# Editing an antibody against a nickel responsive regulator

The antibody Fv studied here covers a largely helical surface of the nickel responsive regulator from Aeropyrum, along with a neighboring strand and loops. All structures and outcomes below are computed predictions, untested by experiment.

Target: MVTVVSVSLPDHLVRKVDRAVEEYGFKSRSDLIKTALQTFLEDEDNKSSGSYRLIVVLSDHKSSPYVDKNIVGLIHSYSEELIALYHQILQGPYCITIAVVGGKDDWRTIVKKLRSLSGVLSVQSLPV

Starting binder: VH: QVQLQQSGPEVVKPGASVKMSCKASGYNFKYYFLHWVRQKPGQGLDWIGYIFASIGLIDYDEKFKGKATLTSDTSTSTAYMELSSLRSEDTAVYYCARLIFDKDFFGGLDYWGQGTLVTVSS VL: DIVMTQSPDSLAVSLGERVTMNCKSSQSVLFSVTDIDMLAWYQQKPGQSPKLLIYWAERRYSGVPDRFSGSGSGTDFTLTISSVQAEDVAVYYCQQQLSPDTFGGGTKLEIK

Co-folded model of the target and the binder:
């Protein structure tokens, strides 16, 4: 059973999708998007396992000079079991912060709050 | 119980440097911000900066950049502040204080050291 | 930097009186991600280290007597002591923690 949906995407994103379709051998834009959605949704299903959670934050410390303090503040305050924390200044104005939190911690709220923080460019998480 | 024990008073001449310590006990030192605050005689509180030891996250108020240097030793749960090129107006009590975390974000400075008096005199 | 202005500089009251003191920031101290006003109050008695009274503008720190309360939002904040006692003689400081941290100049409380 197939349901057709339509989405509006910025032109620059569509160009990246088209390049990725060719580079990674997907059959179509729809095939790539389907695979990306399946990957995201499978990760959501696995996140209740009681394992640990890895949270990876990319930030721009030039445009938001206090962003890294606030990243630490949010992760620490919402974590009952903060296992590890790593931070590295990258080339240009970027920093990466990596945290390992307990699988029972409300990592979805942590990720949501981090994504709303000024100076945060991306937030990713995966079970570990 | 949480304690912050600071090093004893220092009397130094102008132009010298001093390095003071703040030894923490009763909590996981490397996963809390430790702040430093100056209080000149008869005056108010003046924020210097903080250190978050586990990842070496450090920040200073602008007027203390180049004057103060914050370091730590996580193996001994001790934070340090070095003040350089001391002048008589640097005579003050210097406090360390721990920033707490509460449910939704960080809160206030709940535990303070007893203070280190630095006297700069000729 | 966010400038914190406290008023009055000093006040003297009788035991049992209600006291209010004010703290005003040059810009909002609200951290929008958590909807928390990043404002704390400290008490410093003569010869002692400061002690935390209030954080998040209104949250009383554990062990602080009920007569101390904080209120306000955005840029205007108030510390209230409902019935002043002799041990409340101190200087009271507000602090904003949005970034970078700054303290107000203090309000000295004396007993008549």
């Amino acid at each position: 059973m197939v349901t057709v949906v339509s989405v509006s995407l910025p032109d620059h994103l569509v160009r990246k999708v088209d390049r990725a379709v060719e580079e990674y051998g997907f059959k179509s834009r729809s095939d790539l998007i389907k695979t990306a959605l399946q990957t995201f949704l499978e990760d959501e299903d696995n996140k209740s396992s009681g394992s640990y959670r890895l949270i990876v934050v990319l930030s721009d410390h030039k445009s938001s000079p206090y962003v890294d303090k606030n990243i630490v503040g949010l992760i620490h305050s919402y974590s009952e079991e903060l296992i590890a924390l790593y931070h590295q200044i990258l080339q240009g104005p970027y920093c990466i912060t990596i945290a390992v939190v307990g699988g029972k911690d409300d990592w979805r709220t942590i990720v949501k709050k981090l994504r709303s923080l000024s100076g945060v460019l991306s937030v990713q998480s995966l079970p570990v | 119980q949480v304690q912050l024990q600071q090093s004893g008073p220092e009397v130094v001449k102008p132009g010298a440097s001093v390095k003071m310590s703040c030894k923490a006990s009763g909590y996981n030192f490397k996963y809390y911000f430790l702040h430093w605050v100056r209080q000149k005689p008869g005056q108010g509180l003046d924020w210097i900066g903080y250190i978050f030891a586990s990842i070496g996250l450090i920040d200073y108020d602008e007027k203390f950049k180049g004057k103060a240097t914050l370091t730590s030793d996580t193996s001994t749960s001790t934070a340090y502040m070095e003040l350089s090129s001391l002048r008589s107006e640097d005579t003050a009590v210097y406090y360390c204080a721990r920033l707490i975390f509460d449910k939704d974000f960080f809160g206030g400075l709940d535990y303070w050291g007893q203070g280190t008096l630095v006297t700069v005199s000729s | 930097d966010i400038v914190m202005t406290q008023s009055p500089d000093s006040l003297a009251v009788s035991l049992g009186e209600r006291v209010t003191m004010n703290c005003k920031s040059s810009q909002s101290v609200l951290f929008s991600v958590t909807d928390i006003d990043m404002l704390a109050w400290y008490q410093q008695k003569p010869g002692q280290s400061p002690k935390l009274l209030i954080y998040w503008a209104e949250r009383r720190y554990s062990g602080v007597p009920d007569r101390f309360s904080g209120s306000g939002s955005g840029t205007d904040f108030t510390l209230t002591i409902s019935s002043v006692q002799a041990e409340d003689v101190a200087v009271y400081y507000c602090q904003q923690q949005l970034s970078p941290d700054t303290f107000g100049g203090g309000t000295k409380l004396e007993i008549k």

Binder residues carry HC (heavy chain) or LC (light chain), and unprefixed residues belong to the target. Numbering is sequential along each chain.

Initially, HC loops cover the helix from Asp68 to Ser77 and the strand from Leu85 to His87, while LC loops reach Tyr66, Asn70, Leu74, Lys113 and Leu117. Each variant is built from, and compared with, the best design so far, called the template.

## 1. HC I55T and LC F31A

The predicted consequence of HC I55T with LC F31A is greatly weakened binding. HC Thr55 still meets Leu85, Tyr86 and His87, but offers less hydrophobic surface. LC Ala31 loses the phenyl ring's contacts with Asn70 and Leu117. Either loss could matter, and both edits are dropped.

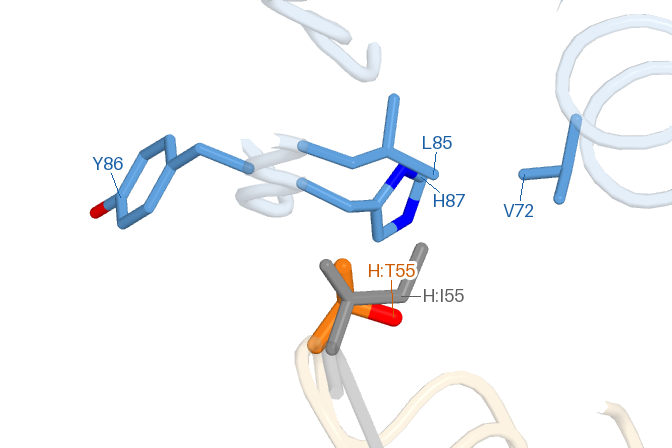
HC I55T beside Val72, Leu85, Tyr86 and His87, with the old side chain gray, the new orange and target residues blue. Only one of the repeated predictions is pictured each time, with dashes for its possible hydrogen bonds; some don't hold up in repeat predictions, and the text doesn't count them.

## 2. HC S54T and LC L98I

Modelled affinity after HC S54T and LC L98I is reduced. HC Ser54 grazes Leu85, whereas the threonine rests against target Leu54, outside the original site, suggesting a repositioned binder. LC position 98 has no stable contact either way.

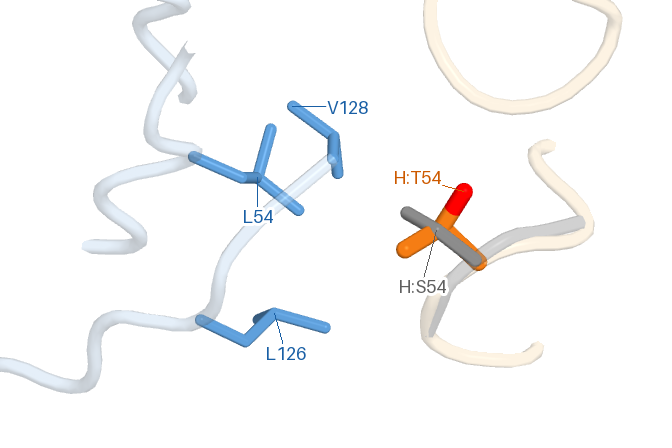
HC S54T near target Leu54, Leu126 and Val128, with the old binder overlaid on the new pose.

## 3. HC F101L and HC D102Q

As far as predicted binding goes, HC F101L with HC D102Q is strongly detrimental. In the template, HC Phe101 covers Gly73 and His76, and HC Asp102 makes a backbone hydrogen bond to Ser77. The variant cannot be placed reliably. Glycine leaves an exposed patch on a helix, which a broad ring may cover better than leucine.

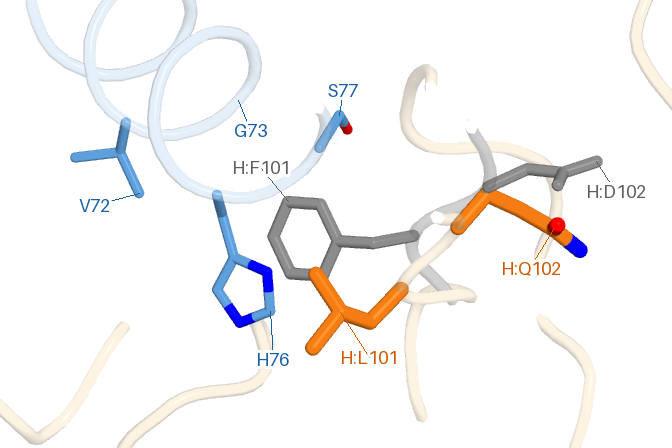
HC F101L and HC D102Q overlaid on the template pose, beside Val72, Gly73, His76 and Ser77.

## 4. HC I55L and LC V33A

Given HC I55L and LC V33A, the binder is expected to bind worse. HC Leu55 keeps the strand contacts. LC Ala33 retains the backbone hydrogen bond to Lys113 but loses valine's packing against Leu74, Lys113 and Leu117, a plausible source of the cost.

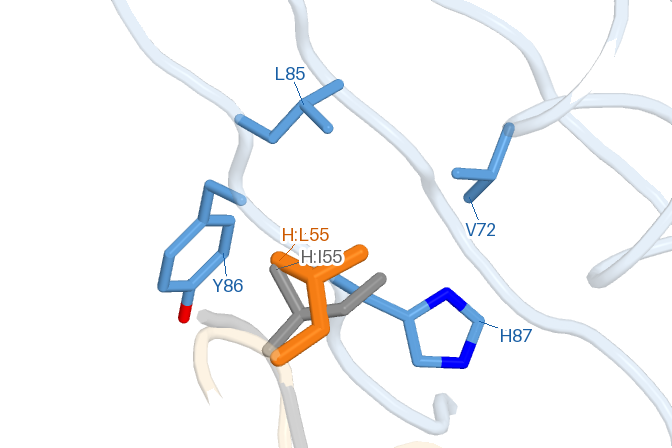
HC I55L beside Val72, Leu85, Tyr86 and His87.

## 5. HC D102T and LC T34E

The computed consequence of HC D102T with LC T34E is much weaker binding. The pose changes: HC position 102 trades its Ser77 bond for a backbone pairing with Leu85. LC position 34, formerly brushing Leu74 and Tyr78, now hydrogen bonds to His76. New hydrogen bonds need not mean a better interface.

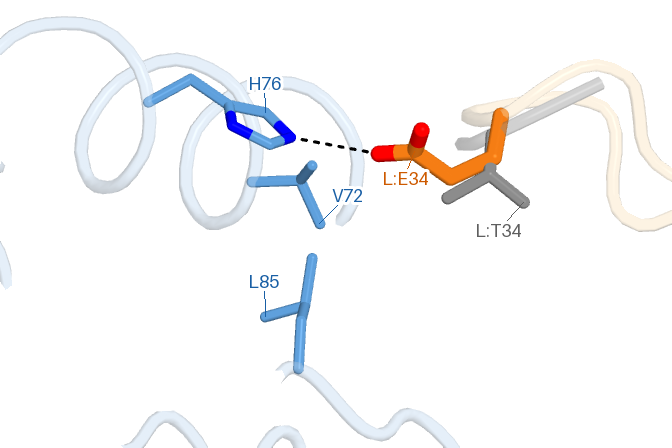
LC T34E near Val72, His76 and Leu85, with the old binder overlaid on the new pose.

## 6. HC D104P and HC F106L

Predicted affinity after HC D104P and HC F106L is improved. Where aspartate only skims the helix, HC Pro104 packs against Tyr78 and makes a backbone hydrogen bond to Ser77, while HC Asp102 loses its own. HC Leu106 preserves the contacts with Lys69 and Gly73. Elsewhere, HC Tyr31 gains Leu82 and Leu85, and HC Phe101 gains Val72. Proline may stiffen the loop in a useful shape, though neither edit is tested alone. Both enter the template.

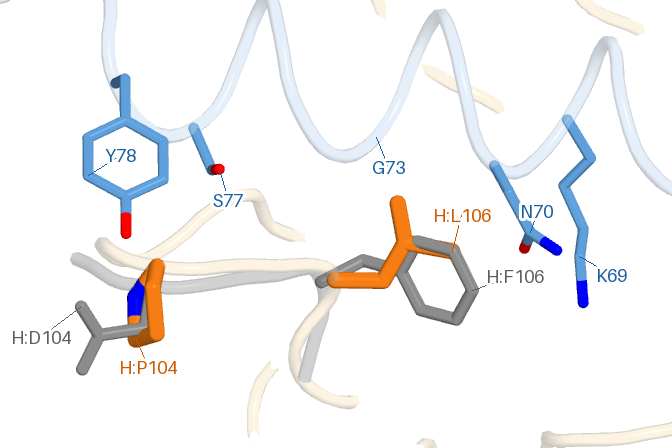
HC D104P and HC F106L beside Lys69, Gly73, Ser77 and Tyr78.

## 7. HC P104R and LC T34V

For modelled binding, HC P104R with LC T34V is detrimental. Flexible arginine replaces proline's hold on Ser77 and Tyr78 with glancing contacts, and HC Lys103 also loses Tyr78. LC position 34 remains marginal, so the HC loop seems the likelier cause.

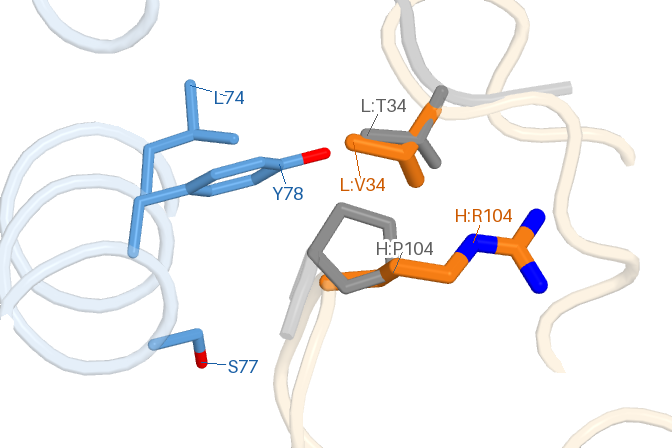
HC P104R and LC T34V beside Leu74, Ser77 and Tyr78.

## 8. HC L57F and HC F105Y

With HC L57F and HC F105Y, the binder is predicted to bind far worse. HC Phe57 reaches beyond Asp68 to Val72 and His87, and HC Tyr105 turns packing against Asn70 into a hydrogen bond. However, HC Leu106 and LC Gln97 lose Lys69, and HC Tyr31 loses Leu85. The added bulk may disturb the surrounding fit.

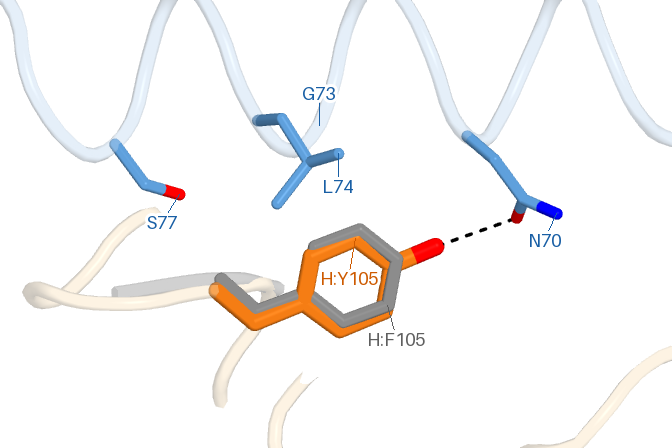
HC F105Y beside Asn70, Gly73, Leu74 and Ser77.

## 9. HC L106H and LC L98A

The expected consequence of HC L106H with LC L98A is weakened binding. The more polar HC His106 keeps Lys69 but leaves Gly73. LC positions 97 and 98 lose their backbone hydrogen bonds to Lys69, and a new salt bridge from LC Asp101 to that lysine apparently fails to compensate.

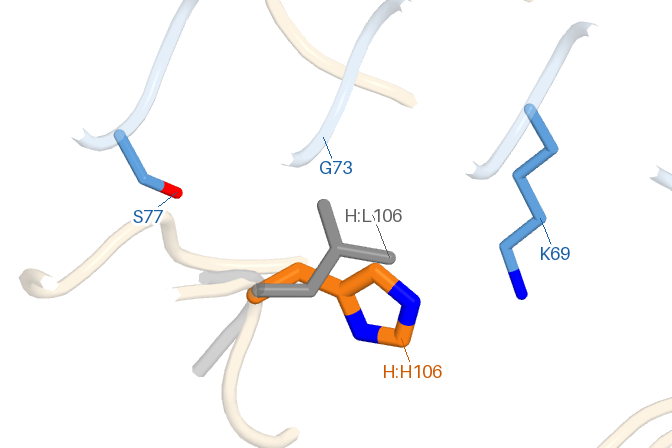
HC L106H beside Lys69, Gly73 and Ser77.

## 10. HC K103D and LC F31L

Computed affinity after HC K103D and LC F31L is sharply reduced. The edits remove a long lysine chain lying against Tyr78 and a ring covering Asn70 and Leu117. With no dependable pose for the variant, lost packing and reversed charge both remain possible explanations.

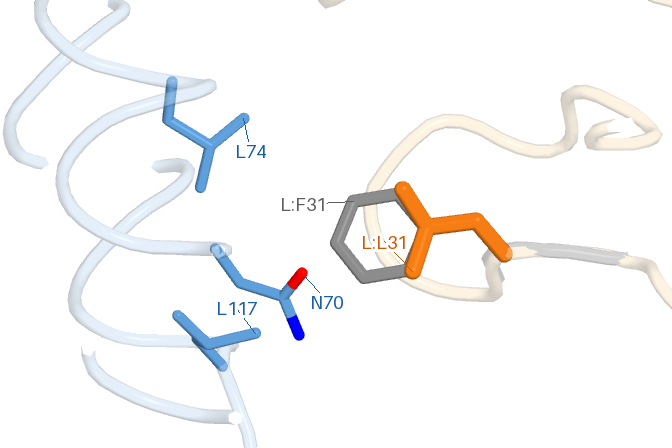
LC F31L overlaid on the template pose, beside Asn70, Leu74 and Leu117.

## 11. HC F52W and HC P104W

As far as predicted binding goes, HC F52W with HC P104W is highly detrimental. The template's HC Phe52 sits against Val72 and Leu85, and HC Pro104 against Tyr78. Tryptophan may be too large for either place, but the variant's placement is too uncertain to tell.

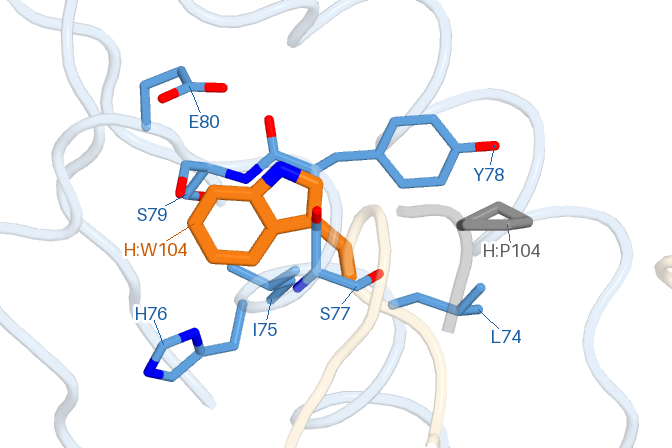
HC P104W overlaid on the template pose, beside Leu74 through Glu80.

## 12. HC Y50R and HC F101L

If given HC Y50R and HC F101L, the binder is expected to bind much worse. No trustworthy pose emerges. Replacing HC Tyr50 would put a positive charge near its packing partner Lys69, while leucine again removes the ring over Gly73 and His76. Both variants containing HC F101L fare badly, though neither isolates it.

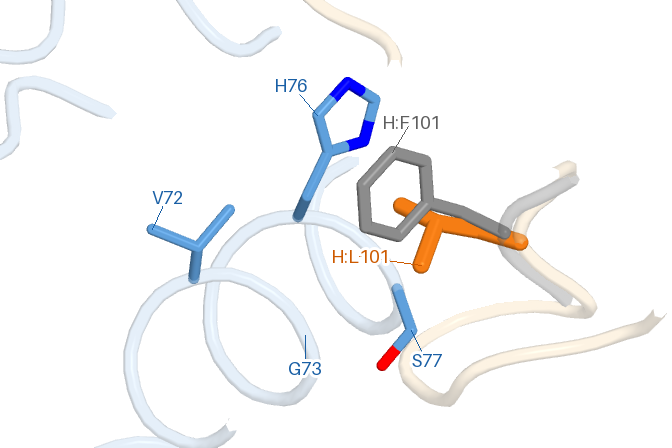
HC F101L overlaid on the template pose, beside Val72, Gly73, His76 and Ser77.

## 13. HC Y31M and LC S99N

The predicted consequence of HC Y31M with LC S99N is strengthened binding. HC Met31 keeps the backbone hydrogen bond to His76 and the packing against Leu82, a natural partner for its flexible, nonpolar side chain. It gives up tyrosine's Leu85 contact and bond to the Ile83 backbone. LC Asn99 meets Tyr66 just as serine does. These contacts do not explain the gain. Both edits join the template.

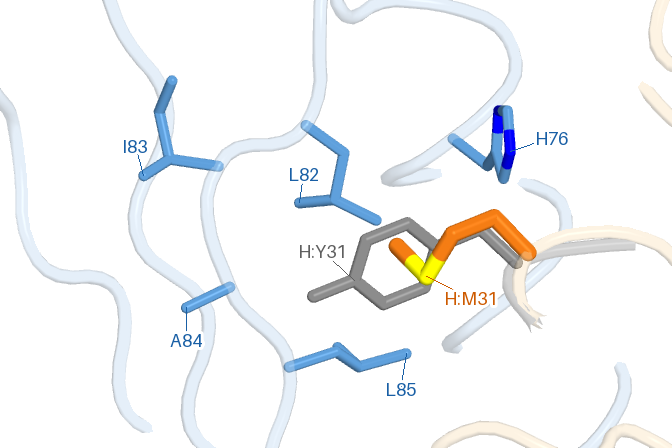
HC Y31M beside His76, Leu82, Ile83 and Leu85.

## 14. LC M38R and LC P100Y

Modelled affinity after LC M38R and LC P100Y is reduced. LC position 38 makes no lasting contact before or after, and LC Tyr100 loses proline's packing against Tyr66. The pose shifts, LC Asn99 also leaves Tyr66, and backbone bonds to Ser77 and Lys69 disappear. The proline may help seat this loop.

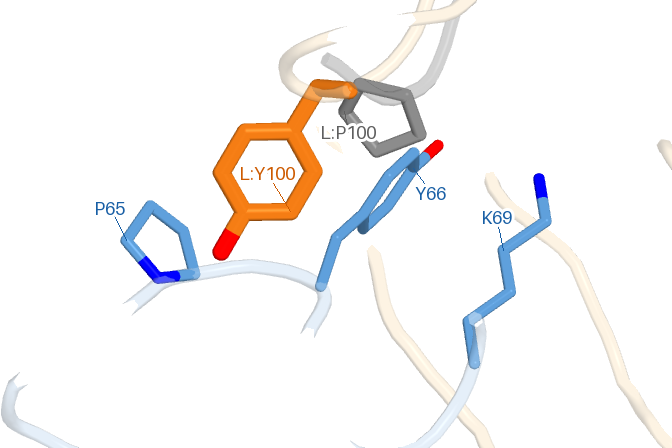
LC P100Y beside Pro65, Tyr66 and Lys69.

## 15. LC T34V and LC M38R

For computed binding, LC T34V with LC M38R is severely detrimental. In the template, LC Thr34 only brushes Leu74 and LC Met38 has no regular target partner. The variant's pose is unreliable, so contacts leave this large loss unexplained.

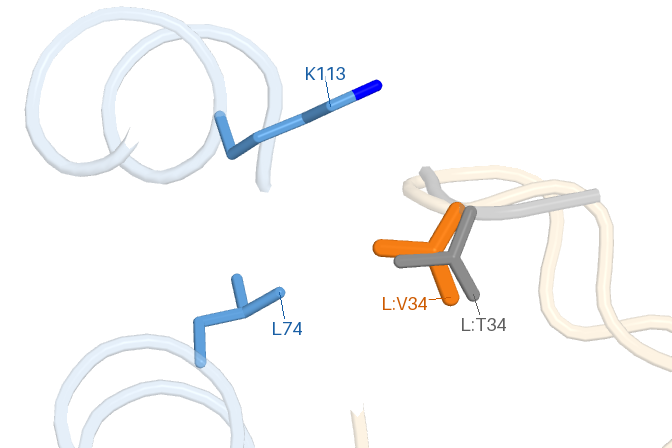
LC T34V overlaid on the template pose, beside Leu74 and Lys113.

## 16. LC M38R and LC Q97D

Given LC M38R and LC Q97D, the binder is predicted to bind about as well as before. LC Asp97 replaces a backbone hydrogen bond to Lys69 with a salt bridge. LC Arg38 gains a hydrogen bond to Asn70 but brings positive charge close to Lys69. Contacts around Tyr66 rearrange, and HC Pro104 loses its Ser77 bond. Gains and costs may cancel, and the template stays.

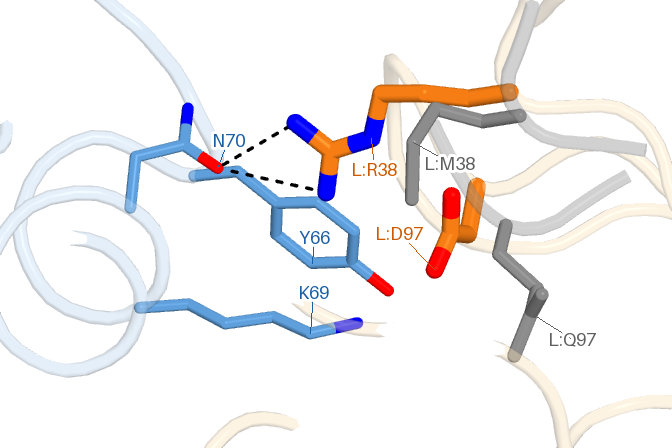
LC M38R and LC Q97D beside Tyr66, Lys69 and Asn70.

## 17. HC A53P and HC L99Q

The modelled consequence of HC A53P with HC L99Q is roughly preserved binding. Neither position steadily touches the target before or after, which fits the neutral result, although HC Pro104 loses its Ser77 bond. Neither edit is kept.

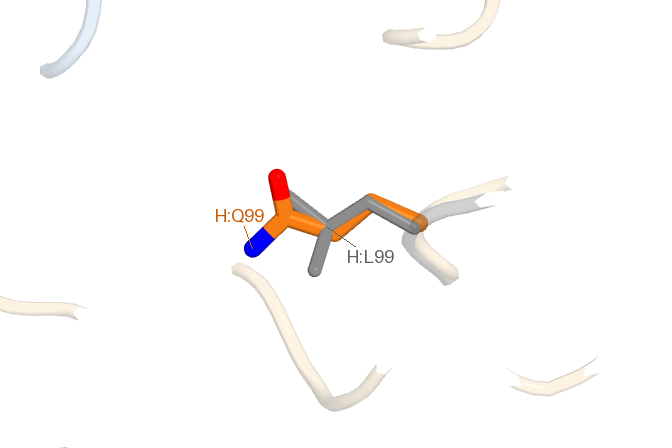
HC L99Q, with no target residue near enough to draw.

## What the predictions favor

The best design is variant 13, carrying HC Y31M, HC D104P, HC F106L and LC S99N. Its predicted binding is far better than the starting binder's, and its interface is modelled with confidence.

Final binder: VH: QVQLQQSGPEVVKPGASVKMSCKASGYNFKMYFLHWVRQKPGQGLDWIGYIFASIGLIDYDEKFKGKATLTSDTSTSTAYMELSSLRSEDTAVYYCARLIFDKPFLGGLDYWGQGTLVTVSS VL: DIVMTQSPDSLAVSLGERVTMNCKSSQSVLFSVTDIDMLAWYQQKPGQSPKLLIYWAERRYSGVPDRFSGSGSGTDFTLTISSVQAEDVAVYYCQQQLNPDTFGGGTKLEIK

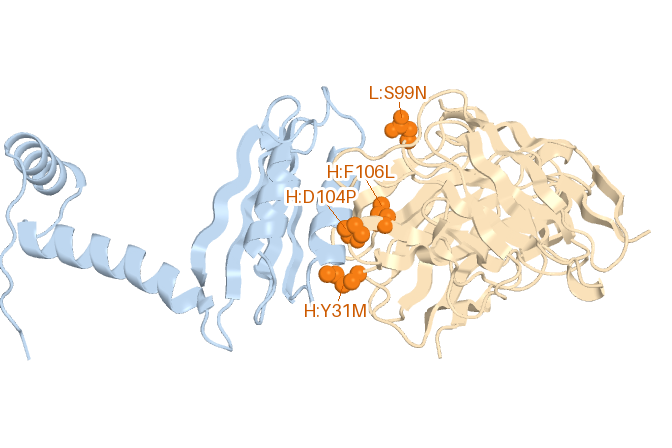
The final complex, with the target pale blue, the binder pale orange and changed side chains as orange spheres.

The predictions favor broad nonpolar cover of the helix around Gly73: phenylalanine at HC 101 and HC 105, with leucine sufficient at HC 106. HC Phe33, HC Tyr50, HC Phe52 and HC Leu57 extend this cover across Asp68, Lys69 and Val72. At the helix's other end, HC Lys103 and a compact, rigid HC Pro104 engage Tyr78, while backbone hydrogen bonds hold Ser77.

Around the helix, they favor hydrophobic partners: HC Met31 for Leu82, HC Ile55 for the strand, LC Phe31 and LC Val33 for Leu117, and LC Pro100, beside polar LC Asn99, for Tyr66.

Because the edits come in pairs, cautions about single positions remain inferences. The predictions argue against shrinking HC Phe101, LC Phe31 or LC Val33, enlarging side chains that already fit, and accepting a new polar bond at the expense of existing packing.